# Side-chain choices in a minibinder for the Pseudomonas minor curlin subunit

The starting design is a 90-residue minibinder that sits against the C-terminal end of the Pseudomonas minor curlin subunit, pairing two of its strands with two of the target's.

Target sequence: MSRWRGMCGALALALGGIDAGAADLLDNADLASGSELARTAAASTARIQQIGLANRAAIGQTGERLVALIRQTGAAQEAAIAQDGSELSAQIIQTGYANRARIDQQGNDNQAVIRQLGAYNDARIEQVGDGFKSSITQFGNHQNMQVRQYR

Starting design: GIEIKVGVDGDEVELSQPAKRVLRAEVTLEEEKDEDGNTVWIVTLIIESIFINEGGEEEYNPVKVVIEEKDKKIAEKLYNKLQKEVDKLN

Folding the sequences together gives this model.
């Protein structure tokens, strides 16, 4: 049963079949988010899928018609999505080891995707305003990348 | 290594990674239509490189960034600044 809630200001935490310790509450944890969470946030969706060990994920949403998806396969990866506004779409896909990704969106009609395959990669997308789209794809190791779109 | 930092009117692109050799560095600017039929400008940066890992072996290290902009002037400025950085790598 999903304990996710897709509501304004909702925080989604993942517990994926393995209970984490206090300091590692989000490590390799998966809290599946169901469609019922979107009812309180006007069709918003927050989903986290974690496969492997010690992966951490967090989603924070404030507003309406928000989509946040995180998929982590591997170990020791960290992902975070923060959305504040409307019609925002964010997706983080990580496969490997010790990758870190963050998407911050504020405003309306923004889209961001981070895809990491490898190890020790770090990526961040920050969008403040309306109508932005960007993506980062890292297929290597020790790659650091940041994109900011501000208006 | 490779280090790129460009900024245009509130937009920023930063990239840092190890590199022994650059195999490909390319930036493109293309005009497209979005779902509503409005014109958008797509800036794409691709860097493919080789670096030497801690075991002394070569590793392939590609990265791709796609940025969609609705403002043509911003997209052109971003493209031009990225092209200057790419020219340094080739």
């Amino acid at each position: 049963m999903s304990r996710w809630r897709g509501m304004c200001g909702a925080l989604a935490l993942a517990l994926g079949g393995i209970d984490a310790g206090a300091a590692d509450l989000l490590d390799n944890a998966d809290l599946a988010s169901g469609s019922e969470l979107a009812r309180t946030a006007a069709a918003s969706t927050a989903r986290i899928q974690q496969i492997g060990l010690a992966n951490r994920a967090a989603i924070g949403q404030t507003g309406e018609r928000l989509v946040a998806l995180i998929r982590q396969t591997g170990a020791a990866q960290e992902a975070a999505i923060a959305q504040d506004g409307s019609e925002l779409s964010a997706q983080i896909i990580q496969t490997g080891y010790a990758n870190r990704a963050r998407i911050d969106q504020q405003g309306n009609d923004n889209q961001a995707v981070i895809r990491q395959l490898g190890a020790y990669n770090d990526a961040r997308i920050e969008q403040v305003g309306d109508g932005f789209k960007s993506s980062i794809t890292q297929f290597g190791n020790h790659q650091n990348m940041q994109v900011r779109q501000y208006r | 290594g490779i280090e790129i930092k460009v900024g245009v009117d509130g937009d920023e692109v930063e990239l840092s990674q190890p590199a022994k050799r650059v195999l490909r560095a390319e930036v493109t600017l293309e005009e497209e239509k979005d779902e509503d039929g409005n014109t958008v400008w797509i800036v794409t940066l691709i860097i493919e490189s080789i670096f030497i890992n801690e075991g002394g072996e070569e590793e392939y290290n590609p990265v791709k960034v796609v940025i969609e902009e609705k403002d043509k002037k911003i997209a052109e400025k971003l493209y031009n600044k990225l092209q200057k950085e790419v020219d340094k790598l080739n």

Binder strand 2 makes backbone hydrogen bonds with target Asn144, Gln146 and Arg148, while strand 5 pairs with target Lys133, Ser135, Thr137 and Phe139. The target's turn around His142 marks one end of the site, and its terminal Arg151 the other. All structures and binding changes here are computational predictions, not experimental observations.

Every mutation is in the binder, and each mutant is compared with the working design, meaning the best one so far.

## The middle of the site and the His142 turn

The Val65 to Leu mutant, built from the starting design, is predicted to be the stronger binder. Valine rests against target Met145, while the longer leucine also reaches Val147, probably filling this hydrophobic patch better. Leu65 joins the working design.

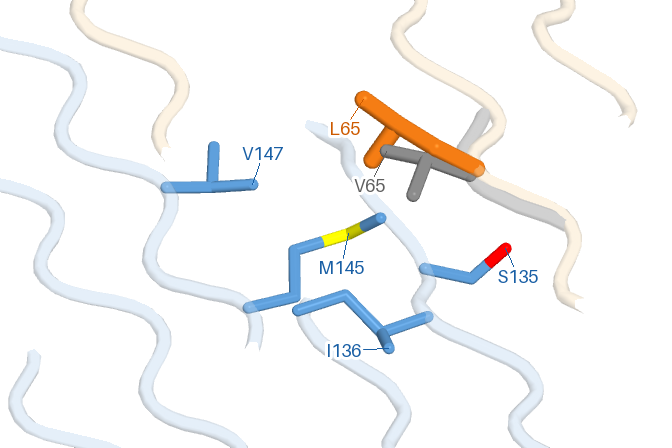
Val65 to Leu, with the old side chain gray, the new one orange, and target Ser135, Ile136, Met145 and Val147 blue. Each close-up shows one of several predicted models, with close polar atoms joined by dashes; the text follows the consensus of the predictions, so the two can differ.

When Pro18 is changed to Asp, binding should weaken sharply. This loop proline lies against target His142, whereas aspartate finds no lasting partner. Losing the ring's packing, and perhaps its restraint on the loop, is the likely cost.

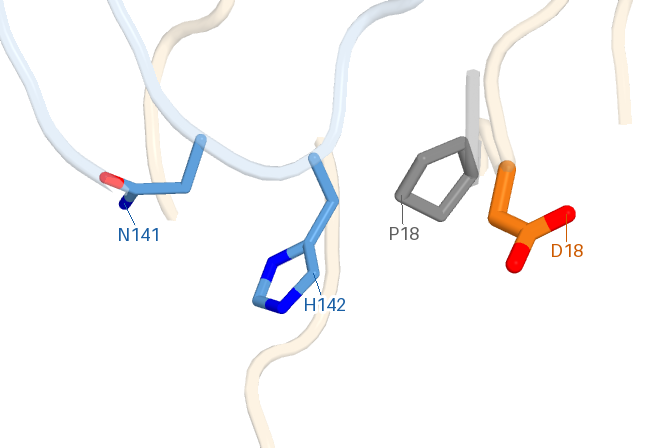
Pro18 to Asp, beside target Asn141 and His142.

The Gln17 to Pro mutant is expected to lose a great deal of affinity. Glutamine packs against target Gln143 and hydrogen-bonds to it, while proline hardly reaches it. Proline also lacks a backbone NH and fits poorly in strands, so it may distort the end of strand 2.

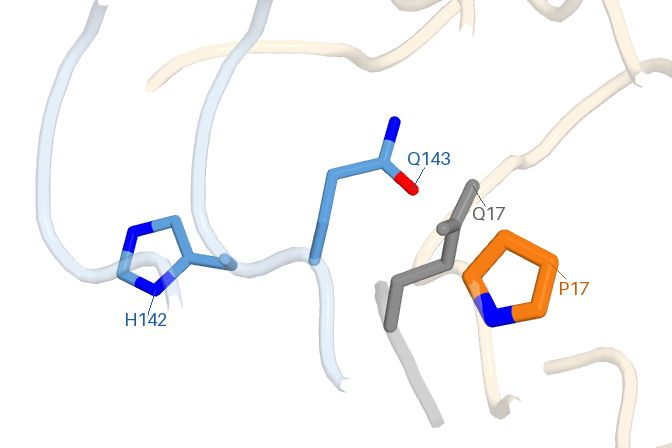
Gln17 to Pro, beside target His142 and Gln143.

## Along binder strand 5

With Glu69 changed to Asn, the modelled complex is about as stable as before. A salt bridge to target Arg151 becomes a hydrogen bond, suggesting that a neutral polar partner is enough here. The working design keeps Glu69.

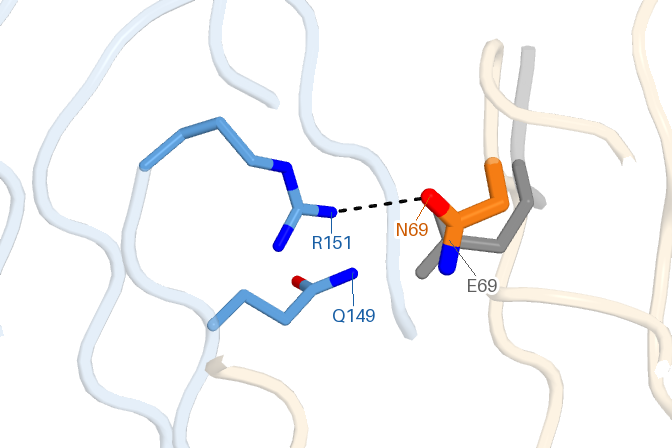
Glu69 to Asn, with target Gln149 and Arg151.

Val66 to Leu makes for an essentially unchanged binder in the prediction. Both residues meet target Ser135 through a backbone hydrogen bond, and the extra carbon adds no contact. Val66 stays.

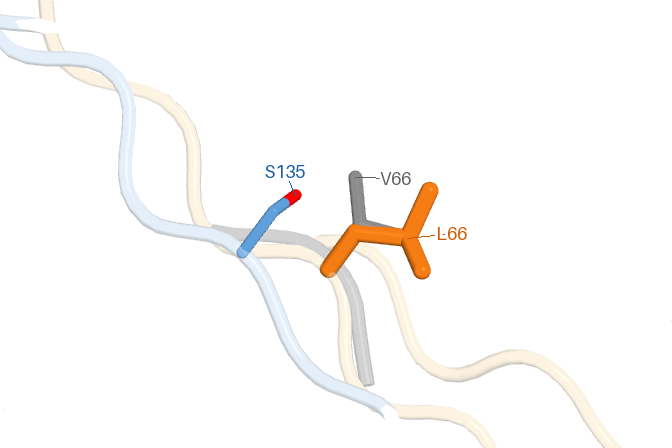
Val66 to Leu, opposite target Ser135.

## Binder strand 2 and the loop before it

Set against the working design, Val13 to Ser is predicted to be much weaker. Valine only grazes target Gln146 and Val147, and serine holds no stable contact, yet the whole binder shifts. Its Gly1 and Glu3 take over the backbone pairing with target Tyr150 and Arg148 from Gly10 and Glu12. Valine, hydrophobic and well suited to strands, probably serves to keep strand 2 in place.

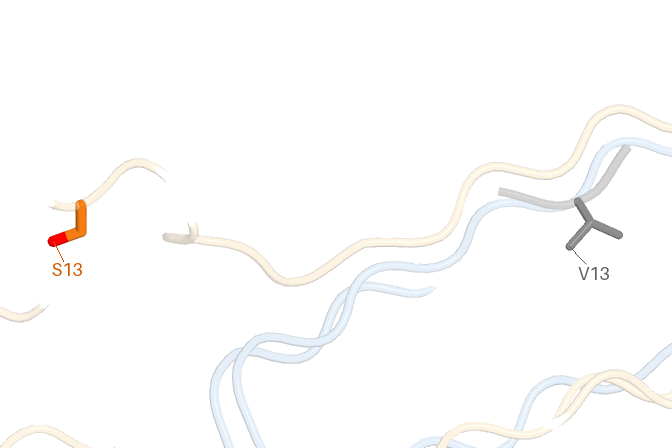
Val13 to Ser, with the old binder laid onto the new pose and no target residue near enough to draw.

The Glu14 to Thr mutant comes out as the weaker binder in the calculation. Its backbone bond to target Gln146 survives, but hydrogen bonds from binder Gly10 to target Tyr150 and from binder Ser16 to target Asn144 disappear, while binder Asp11 gains one to Tyr150. The cost may be indirect, since the contact at position 14 does not explain it.

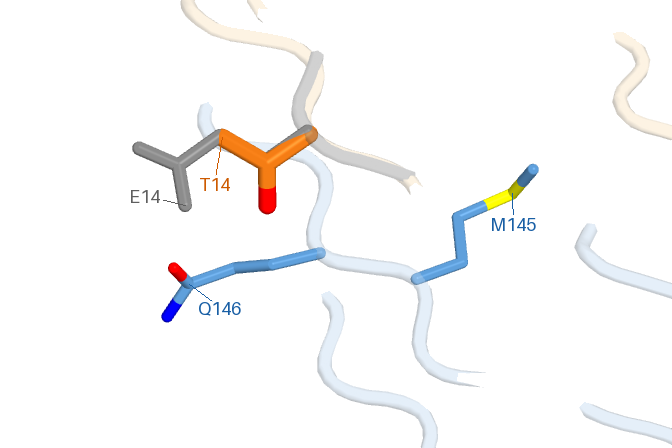
Glu14 to Thr, alongside target Met145 and Gln146.

When Leu15 is changed to Gly, binding should stay about the same. Leucine leans on target Met145, while glycine only skims it and Asn144. That packing appears dispensable, perhaps because binder Leu65 also covers Met145. The working design retains Leu15.

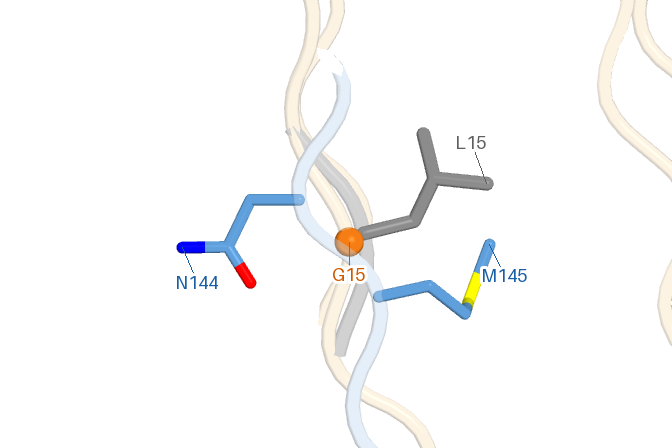
Leu15 to Gly, near target Asn144 and Met145.

The Gly10 to Ile mutant is predicted to suffer a large loss of affinity. Isoleucine keeps the backbone bond to target Tyr150 and adds packing against Phe132, Tyr150 and Arg151. However, binder Asp11 loses its salt bridge to target Arg151, and binder Glu12 its packing against target Arg148. The loop may need a backbone shape that glycine adopts easily and a branched residue resists.

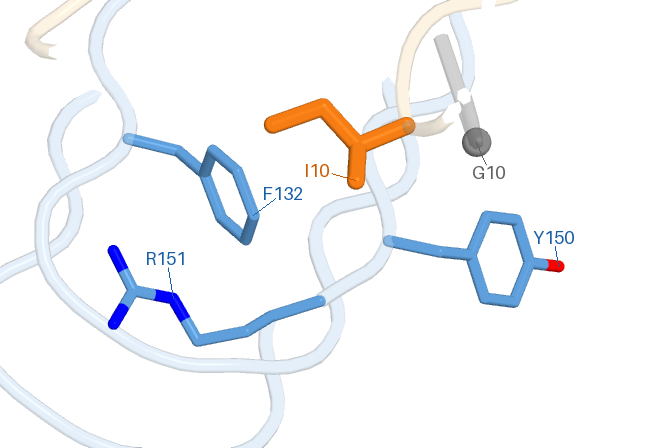
Gly10 to Ile, among target Phe132, Tyr150 and Arg151.

## The Met145 patch and the edges of the site

If Leu65 is changed to Asp, the complex is expected to be far less stable. Leucine covers target Met145 and Val147, but the mutant cannot be placed reliably on the target, so its contacts are unknown. Burying a charge against those nonpolar side chains is the probable problem.

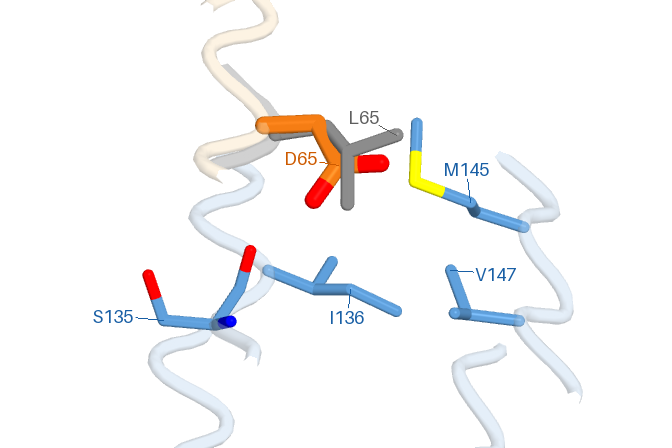
Leu65 to Asp, laid onto the earlier design's pose, with target Ser135, Ile136, Met145 and Val147.

Ile74 to Val makes for a binder of similar computed strength. Isoleucine reaches from helix 1 to target Arg151, and the shorter valine scarcely gets there, so this contact seems to contribute little. Ile74 is kept.

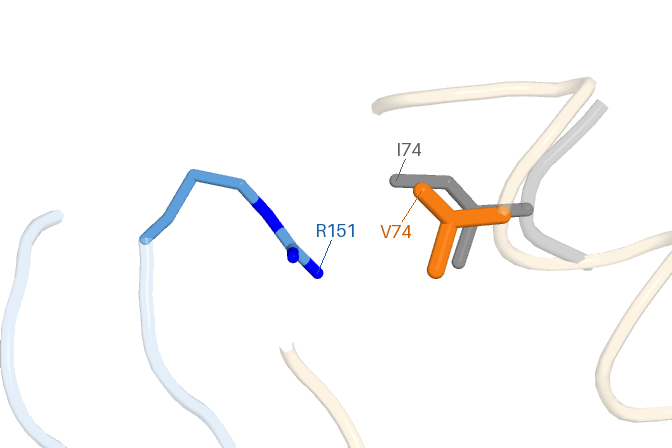
Ile74 to Val, next to target Arg151.

Compared with the working design, Asn61 to His is predicted to bind more weakly. Both strand 5 residues touch target Gly140 and hydrogen-bond to the backbone of Asn141. Histidine, though, packs against Asn141 instead of Gln143, and binder residues 17, 61 and 62 lose their hydrogen bonds to target Gln143. The ring may be too bulky to sit in this turn as asparagine does.

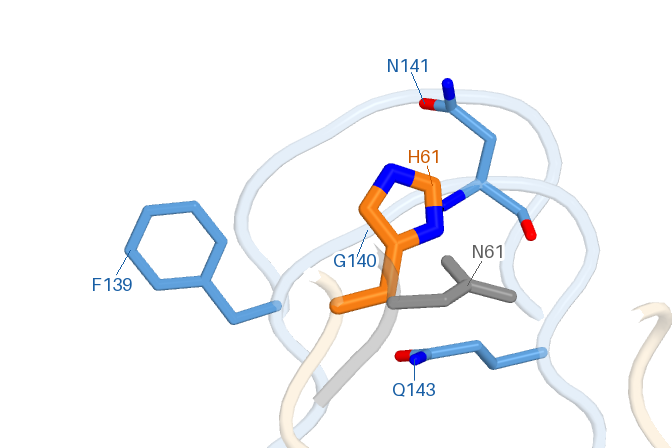
Asn61 to His, with target Phe139, Gly140, Asn141 and Gln143.

Asp11 to Ile makes for a better predicted binder. The salt bridge to target Arg151 goes, and isoleucine only brushes Arg148, Gln149 and Tyr150. Nearby, binder Glu12 gains packing against target Tyr150, while binder Ile74 leaves Arg151. Isoleucine's preference for strands may help organize the start of strand 2, since its own contacts hardly explain the gain. Ile11 is carried forward.

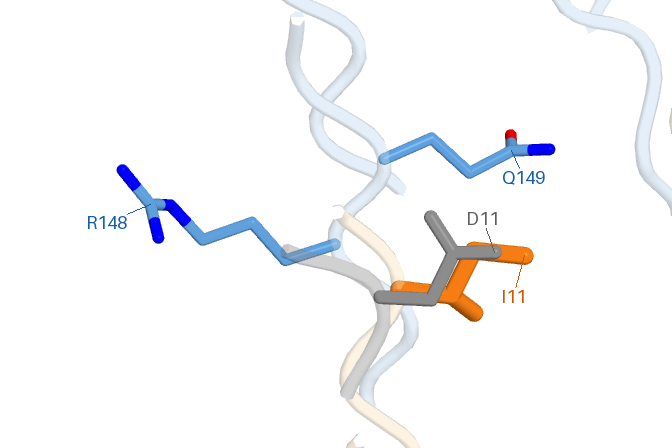
Asp11 to Ile, with the old binder laid onto the new pose, near target Arg148 and Gln149.

Built on that design, the Pro62 to Lys mutant is modelled as the stronger binder. Lysine keeps the backbone bond to target Phe139 but gives up proline's packing there, and several hydrogen bonds to target Gln143 are lost. In exchange, binder Tyr60 settles against target Phe139 and binder Val63 against target Met145. Removing proline may let strand 5 seat better, and nothing points to a role for the charge. Lys62 enters the working design.

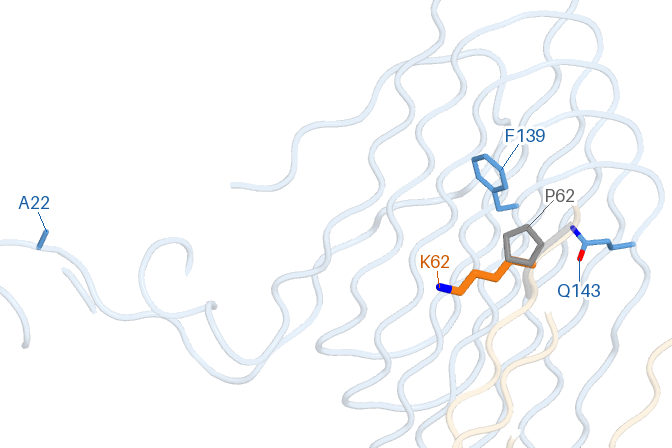
Pro62 to Lys, with target Ala22, Phe139 and Gln143.

When Val66 is changed to Tyr, binding is expected to remain much as it was. Like leucine earlier, tyrosine preserves the backbone bond to target Ser135 and adds no steady side-chain contact. Valine is retained.

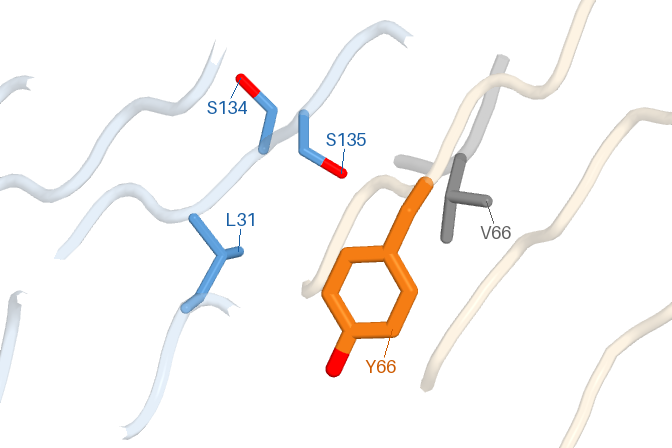
Val66 to Tyr, with target Leu31, Ser134 and Ser135.

## The interface as a whole

The best design combines Val65 to Leu, Asp11 to Ile and Pro62 to Lys. It is predicted to bind far better than the start, with a confidently modelled interface.

Final design: GIEIKVGVDGIEVELSQPAKRVLRAEVTLEEEKDEDGNTVWIVTLIIESIFINEGGEEEYNKVKLVIEEKDKKIAEKLYNKLQKEVDKLN

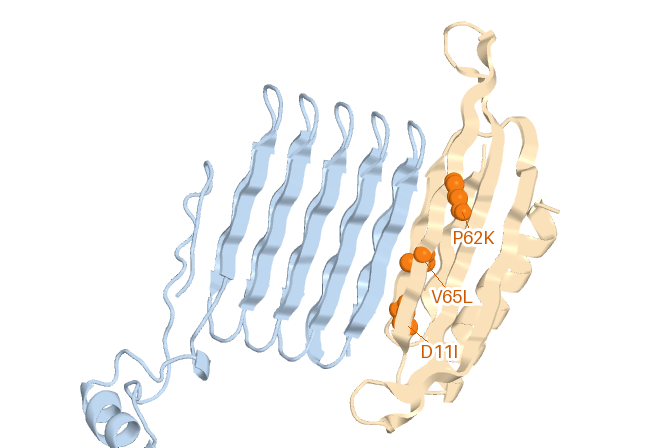
The final complex, with the target pale blue, the binder pale orange, and binder Ile11, Lys62 and Leu65 as orange spheres.

The predictions favor a binder that pairs backbone to backbone with both target strands, through binder positions 10, 12, 14 and 16 on one side and 62, 64, 66 and 68 on the other. Between them, position 65 does best with a hydrophobic side chain long enough to cover target Met145 and Val147. At the target's turn, binder Gln17, Pro18 and Asn61 beat the alternatives tried. Binder Gly10, Ile11, Val13, Glu14 and Lys62 are also preferred, probably for how they support the strands.

The predictions argue against aspartate at binder position 18 or 65, proline at 17 or 62, serine at 13, and added bulk at 10 or 61. Positions 15, 66, 69 and 74 tolerate the mutations tested, and neither salt bridge to target Arg151 looks essential on its own. Overall, predicted affinity seems to depend more on well-seated strands and a covered hydrophobic patch than on simply adding contacts.